Scientist: Which part of the target does this binder cover?

Colleague: Mostly an exposed strand near the start of the chain and the helix beside it, plus a loop leading into that helix. The strand offers backbone for pairing, while the helix offers small nonpolar patches mixed with polar and positively charged side chains. The target is a bacterial N-acetyltransferase domain-containing protein, and the binder is a 91-residue minibinder. No laboratory data stand behind any of this: the structures and the binding effects are all computational predictions.

Scientist: Here are the two sequences we start from.
Target: MDETITCTWRDPLTDEEMVGLVRSHGGDAVAGWWDKVRTHSLGWVAARDGDGLLVGFVNVAWDGQDHAFLLDTKTRGSHQHRGIGTAVVQVAAAHARAAGCEWLHVDFEPHLRDFYFTACGFRPTDAGLIHLHSTP
Starting design: MKPEISVYPGGDAEVIADGQRFMLLVRRVGDRLRVTASRNEDADDLSKSELRRFTVDSIDELPDRLSEALDVDDEELIDALVEAVDEAARQ

Modelled complex:
Amino acid sequence: MDETITCTWRDPLTDEEMVGLVRSHGGDAVAGWWDKVRTHSLGWVAARDGDGLLVGFVNVAWDGQDHAFLLDTKTRGSHQHRGIGTAVVQVAAAHARAAGCEWLHVDFEPHLRDFYFTACGFRPTDAGLIHLHSTP
Amino acid sequence: MKPEISVYPGGDAEVIADGQRFMLLVRRVGDRLRVTASRNEDADDLSKSELRRFTVDSIDELPDRLSEALDVDDEELIDALVEAVDEAARQ
């Protein structure tokens, strides 16, 4: 039986839905974080199953011009390995392109290299992070 | 009608036909191909995309599976969708 997933750009989300998605794969959920973050987003993608359950998510931040940043890709634990993560990224990239962005950026933990470079098609490049809560 | 096929690195493809956009994501899973596909009846409106996912053992299964998943019966369009998936799978 084929599964139907609907991806919707800028779909309204409740705190409860977001908390449920994060907790489904063992993450620490903090209520209210999305309300703060979305005010700085170009947009986001919500993926829902046939019952309306939130099963996938990705946020797109941007500088208002050429650069978009893919953040917080999430797939519900019960729906992992079904291509939902790749699908929400594909839809996000299409919207960033339509908004006039030249580059979509991502950074990720090493175990996600195959997902982002192979499944999603991101090109490797040099990037850097400073951990702002680090002690010298 | 002349479908336009674009194939991107990483197994993404798009087909534009008659003002519609078909997005195709192709991934090899073992010996099989997993296809995630959508049809937007307005190529310029991607705000809501209904994704259908299926898995095939061989390319020979693609015409029927794509026709069913995307509700398409135009033979030339189905051929373009099959070509797009086949090329994407070779990435």

Scientist: The starting design is the first parent, and the model can't place it reliably on the target. Take R27Q, a substitution in the binder's third strand. What happens?

Colleague: The design ranks better than the parent, so R27Q is carried forward. Arg27 has no dependable contacts to compare. Gln27 lies lightly against the target's Gly83 and Thr86. Dropping a positive charge near the target's His81 and Arg82 may help, though that is an inference.

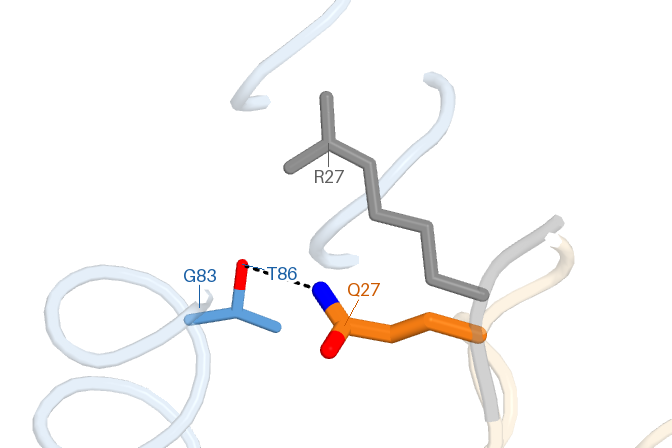
Close-up of R27Q, with the old side chain in gray, the new one in orange and the target's Gly83 and Thr86 in blue. The close-ups each come from a single predicted structure, whose polar contacts are dashed; some don't hold up in repeat predictions, and the text doesn't count them.

Scientist: Next is G10Q + M23Q, one substitution in a loop and one in strand 3.

Colleague: This design ranks far worse, and the parent stays. In the parent, Gly10 lightly meets the target's Thr118 to Gly121, and Met23 rests against Gln90, Val91 and Ala94 on the helix. With both changes the model no longer settles on a binding position. Polar glutamine probably suits the nonpolar Val91 and Ala94 less well than methionine, but the pair can't be separated here.

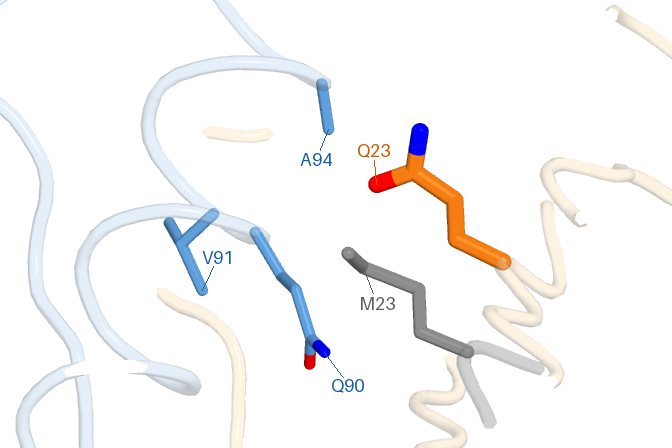
Close-up of M23Q, with the target's Gln90, Val91 and Ala94.

Scientist: What about E14D, in strand 2? The acid stays, one carbon shorter.

Colleague: It is predicted to weaken binding, so the parent is kept. Glu14 forms a salt bridge with the target's Arg97, and with Asp14 the predicted placement becomes unreliable. The charge is unchanged, so the likely problem is reach: aspartate may be too short to hold that arginine.

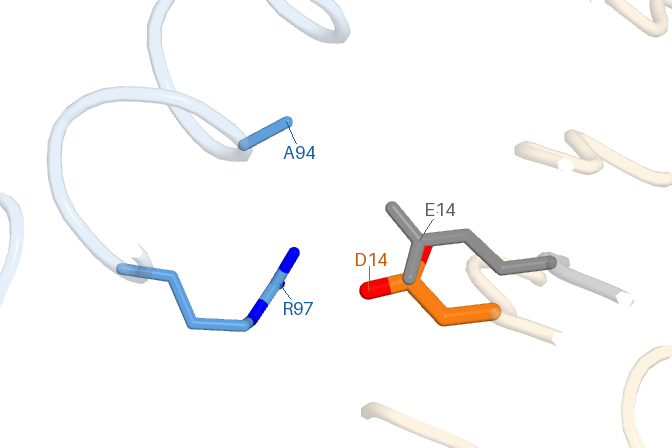
Close-up of E14D, with the target's Ala94 and Arg97.

Scientist: And L25A, in strand 3?

Colleague: That design ranks worse, and Leu25 remains. Leu25 sits against Thr86, Ala87 and Gln90 of the target's helix. Alanine leaves no trustworthy pose to inspect. The plausible reason is size, since alanine has much less nonpolar surface to offer.

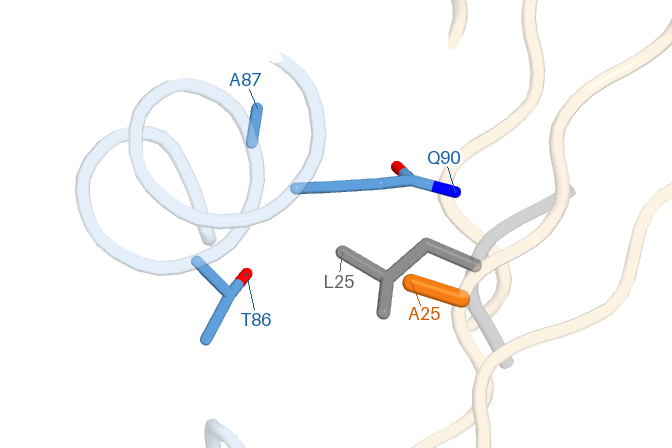
Close-up of L25A, with the target's Thr86, Ala87 and Gln90.

Scientist: Now D12S + R53I, in strands 2 and 5. Both remove a charge.

Colleague: Together they are predicted to boost binding by a large margin, and both are carried forward. Asp12 hydrogen-bonds to the target's Gln90, while Ser12 only grazes it. The Arg53 side chain bonds to the backbone of Arg82; Ile53 instead pairs backbone to backbone with Glu3. Elsewhere, Gln27 now rests on Thr86, and Arg34 reaches the backbone of His81 and lies against Arg82. Leu24 loses a backbone bond to Gln90. Removing Arg53's positive charge from beside Arg82 may help, but the gain belongs to the pair.

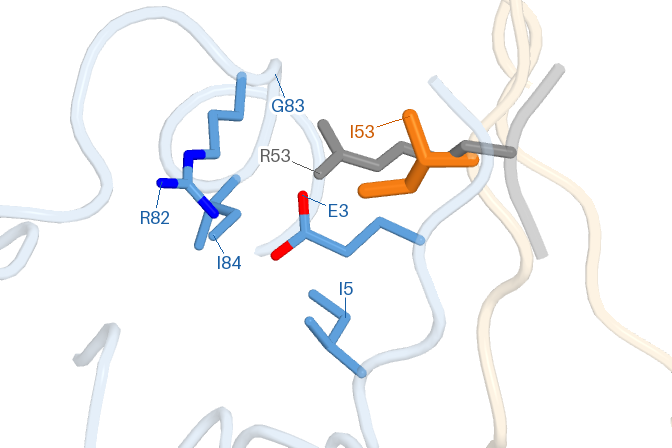
Close-up of R53I, with the target's Glu3, Ile5, Arg82, Gly83 and Ile84.

Scientist: With those in the parent, try S47M + R65E, one in a loop and one in helix 1.

Colleague: The result ranks far worse, so neither is kept. Residue 47 keeps its backbone pairing with the target's Trp9, and Met47 adds side-chain contact there. Arg65, however, has a salt bridge with Asp2, and Glu65 has no lasting contact. Two acids facing each other should repel, which is a likely contributor, though not an isolated one. Pro9 and Met23 also lose contacts, with Gly121 and Gln90.

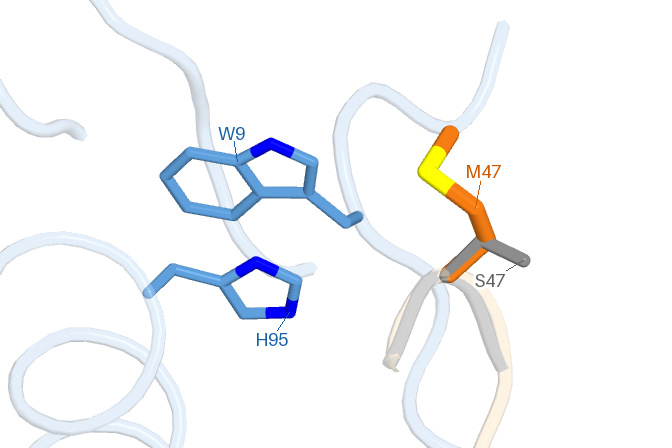
Close-up of S47M, with the target's Trp9 and His95.

Scientist: Then T36W + S49L, in strands 4 and 5. Both put in larger, less polar side chains.

Colleague: This pair ranks better than the parent, and both substitutions are carried forward. Thr36 merely brushes Ala87, whereas Trp36 lies across the target's Ile5, Gly83, Ile84 and Ala87. Leu49 keeps Ser49's backbone pairing with Cys7 and adds contact with Val91. Gly10 and Val26 gain backbone bonds to Gln90, although Met23 loses its contacts with Gln90 and Val91. More nonpolar surface against nonpolar neighbors is a reasonable explanation, with the credit shared.

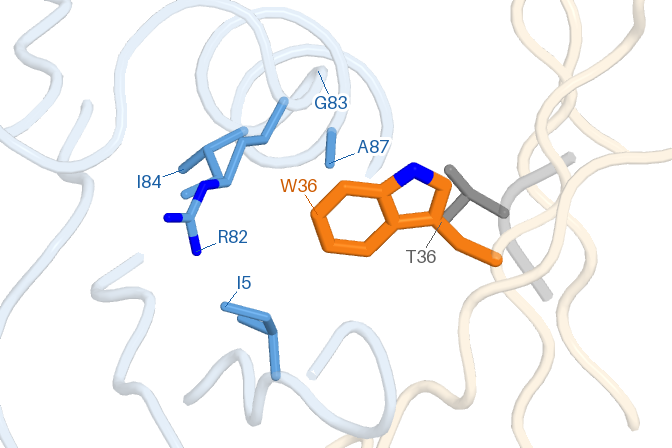
Close-up of T36W, with the target's Ile5, Arg82, Gly83, Ile84 and Ala87.

Scientist: From that parent, G11Y + L49Y puts a tyrosine in strand 2 and another in strand 5.

Colleague: Predicted binding is about the same, and the parent stays. Tyr11 gains contact with Ala119, Cys120 and Gly121, plus a backbone bond to Gln90. Tyr49 keeps the pairing with Cys7 and the contact with Val91, and also touches His95. The contacts grow but the ranking doesn't, and they don't show why.

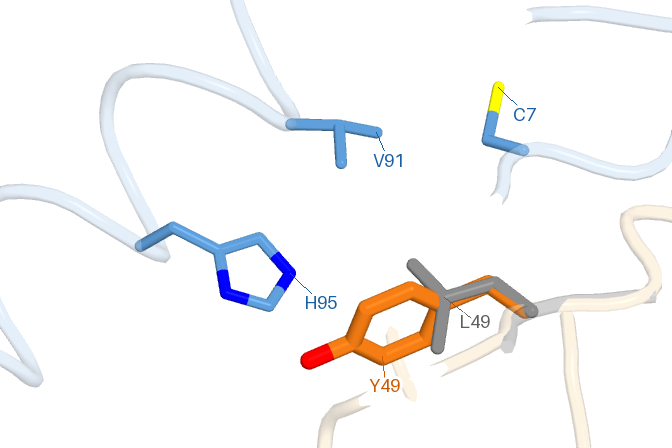
Close-up of L49Y, with the target's Cys7, Val91 and His95.

Scientist: What does L51M do, in the middle of strand 5?

Colleague: It makes little difference to the ranking, so Leu51 stays. The backbone pairing with the target's Ile5 survives, but the side-chain contact with Cys7 goes. Gly10 and Val26 also lose their backbone bonds to Gln90, while Pro9 regains Gly121. Methionine is similarly nonpolar, which may be why the swap is tolerated.

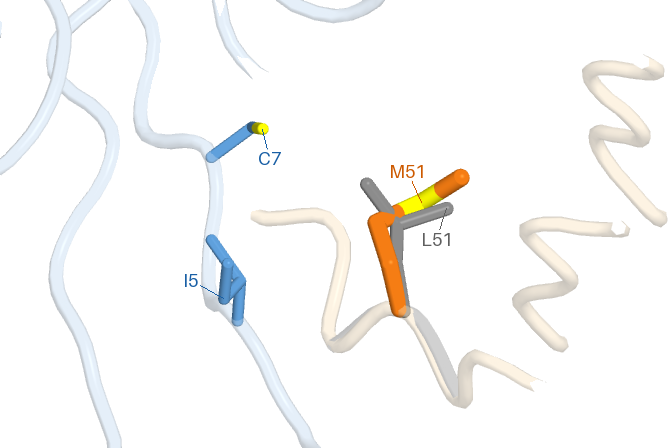
Close-up of L51M, with the target's Ile5 and Cys7.

Scientist: Consider L25I + Q27N, two conservative substitutions in strand 3.

Colleague: The ranking is essentially level with the parent, which is retained. Ile25 still covers Ala87 and Gln90, as Leu25 does. Asn27 keeps only light contact with Gly83 and Thr86, losing Gln27's hydrogen bonds to Gln90 and the backbone of Gly83. Ile25 has nearly the same nonpolar bulk as leucine, which fits the steady result.

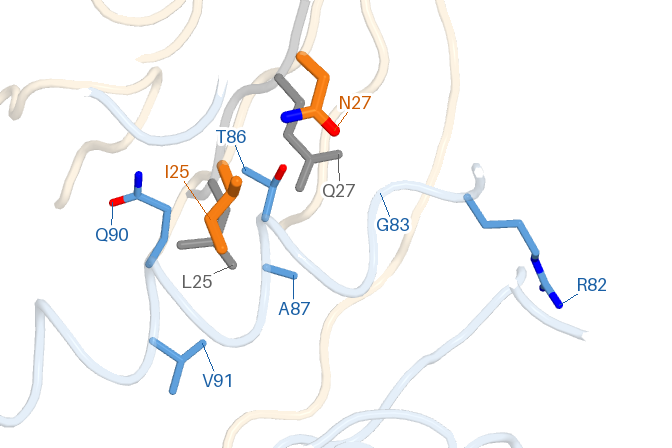
Close-up of L25I and Q27N, with the target's Arg82, Gly83, Thr86, Ala87, Gln90 and Val91.

Scientist: G10V, back in the loop, adds a small branched side chain.

Colleague: It is predicted to diminish binding severely, and Gly10 is kept. The whole binder shifts on the target. Val10 now touches Thr86, and Gly10's backbone bond to Gln90 is gone. Trp36 and Leu46 pick up new neighbors, but Tyr8 loses Arg97 and Gln27 loses the backbone of Gly83. The probable cause is that this spot has little room for a side chain.

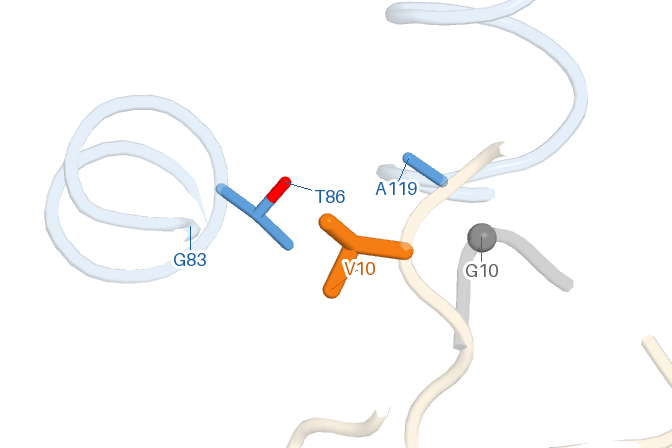
Close-up of G10V, with the old binder laid onto the new pose and the target's Gly83, Thr86 and Ala119.

Scientist: How about K48Y + L49N, neighbors in strand 5?

Colleague: This design ranks far worse, so the parent stands. Lys48 lies against the target's Thr6, and Leu49 pairs with Cys7 and covers Val91. Afterwards the roles move: Tyr48 takes over Cys7 and Val91, while Asn49 meets Thr6 and Thr8. The backbone bonds from Leu46 to His95 and from Ser47 to Trp9 are lost. Polar Asn49 is a poor replacement for nonpolar leucine beside Val91, which may have encouraged the move, but the two substitutions remain entangled.

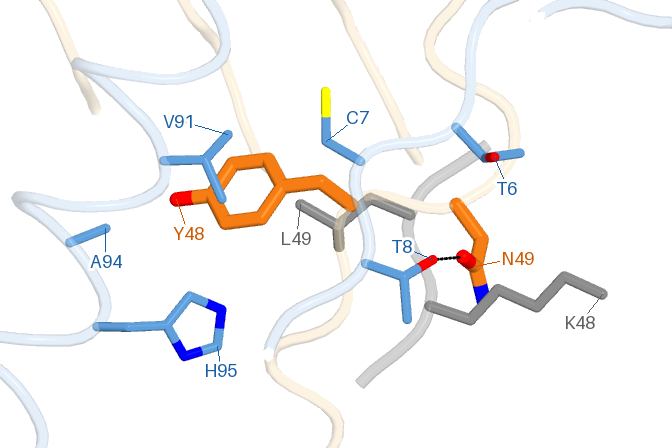
Close-up of K48Y and L49N, with the old binder laid onto the new pose and the target's Thr6, Cys7, Thr8, Val91, Ala94 and His95.

Scientist: E50D shortens another acid, this time in strand 5.

Colleague: Nothing much changes in the ranking, and Glu50 stays. Glu50 has only loose contact with the target's Thr4, Ile5 and Thr6. Asp50 gains a hydrogen bond to Thr6, yet that brings no predicted benefit. The contacts don't explain why.

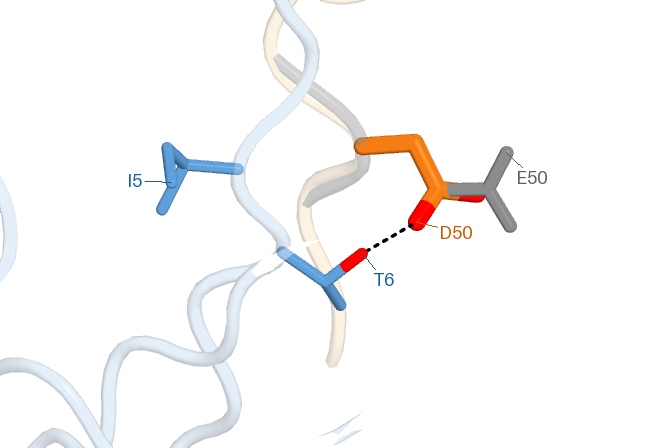
Close-up of E50D, with the target's Ile5 and Thr6.

Scientist: And L25V + L49A, which trims two leucines at once?

Colleague: Together they are predicted to weaken binding, so both leucines remain. Val25 still touches Gln90 but loses Ala87. Ala49 keeps the backbone pairing with Cys7 but gives up Val91. Gln27 also loses contact with Thr86 and Gln90, despite small gains from Ser12 and Met23. Less nonpolar surface on the helix is the likely reason, with no way to divide the blame.

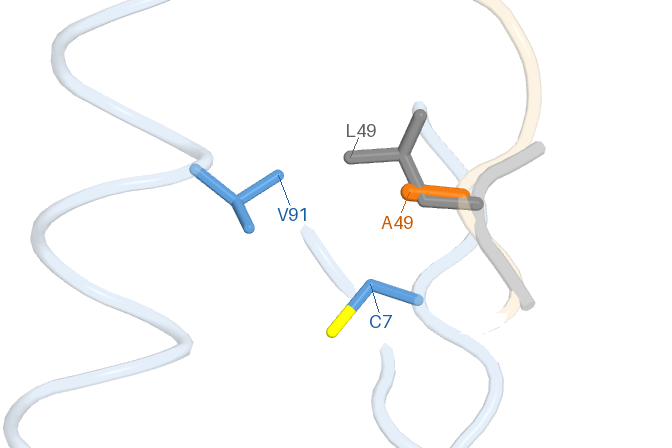
Close-up of L49A, with the target's Cys7 and Val91.

Scientist: S47K + R52M adds a positive charge in the loop and removes one from strand 5.

Colleague: The design ranks about level with the parent, which is unchanged. Lys47 preserves the backbone pairing with the target's Trp9. Met52 sits more firmly on Thr4 than Arg52, which only skims Glu3 and Thr4. Since residue 47 works through its backbone, its side chain may matter less.

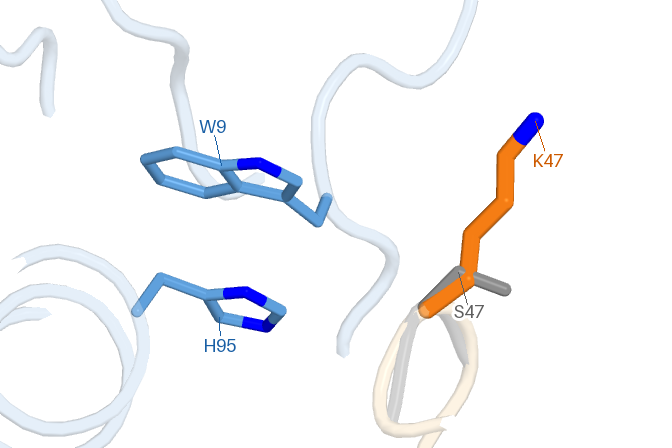
Close-up of S47K, with the target's Trp9 and His95.

Scientist: What of R52L, on its own?

Colleague: Predicted binding holds steady, and Arg52 is retained. Leu52 stays in loose contact with Glu3 and Thr4 and adds Asp2. Val26 and Gln27 lose their bonds to Gln90. Arg52 has little contact to lose, which may be why the position is forgiving.

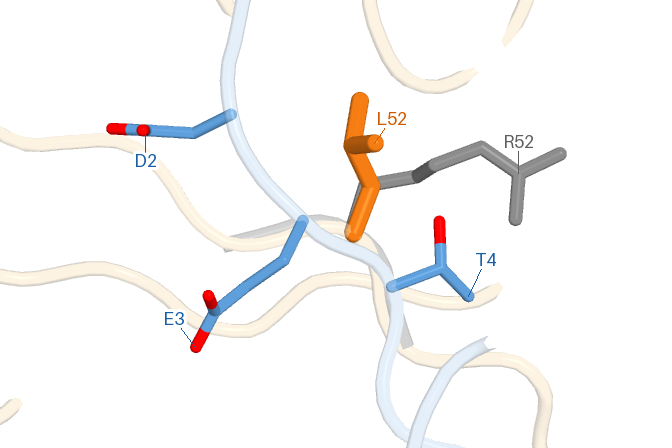
Close-up of R52L, with the target's Asp2, Glu3 and Thr4.

Scientist: So which design is the overall best?

Colleague: The one carrying R27Q, D12S + R53I and T36W + S49L. It ranks far better than the starting design, and the model now places it with confidence.
Final design: MKPEISVYPGGSAEVIADGQRFMLLVQRVGDRLRVWASRNEDADDLSKLELRIFTVDSIDELPDRLSEALDVDDEELIDALVEAVDEAARQ

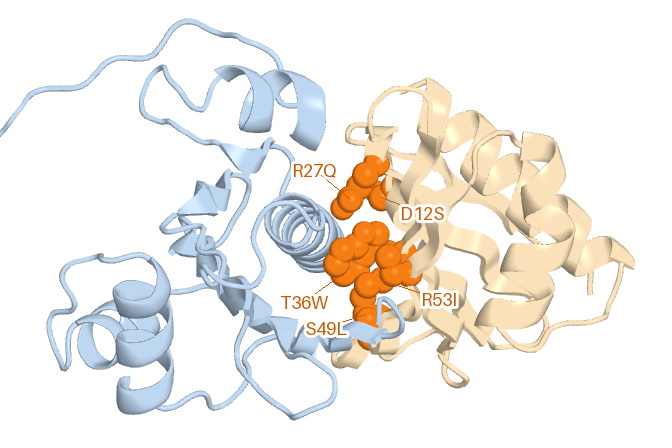
The whole final complex, with the target in pale blue, the binder in pale orange and the side chains that differ from the start as orange spheres.

Scientist: What does this target want from a binder?

Colleague: The predictions favor a strand that pairs with the target's exposed strand. Binder residues 47, 49, 51 and 53 do this through their backbones, opposite Trp9, Cys7, Ile5 and Glu3. Side chains at 47 and 51 have some freedom: lysine at 47 and methionine at 51 are tolerated.

Against the helix, they favor nonpolar bulk. Position 25 wants leucine or isoleucine; alanine there ranks worse. Leucine or tyrosine serves at 49, while the designs with alanine or asparagine there do worse, always alongside a second substitution. Trp36 covers Ile5, Ile84 and Ala87, though its benefit was only seen together with Leu49.

Near Gly83 and Thr86, an uncharged polar residue at 27 ranks better than arginine, and either glutamine or asparagine will do. Keep glycine at 10, because valine alone is badly disfavored. Keep Glu14 too: its shortened form ranks worse, even though its salt bridge isn't among the final design's main contacts. Avoid placing an acid at 65, facing Asp2, or a polar residue at 23, but hold both cautions loosely, since each comes from a paired change. And don't simply count contacts: several designs gain them without any predicted improvement.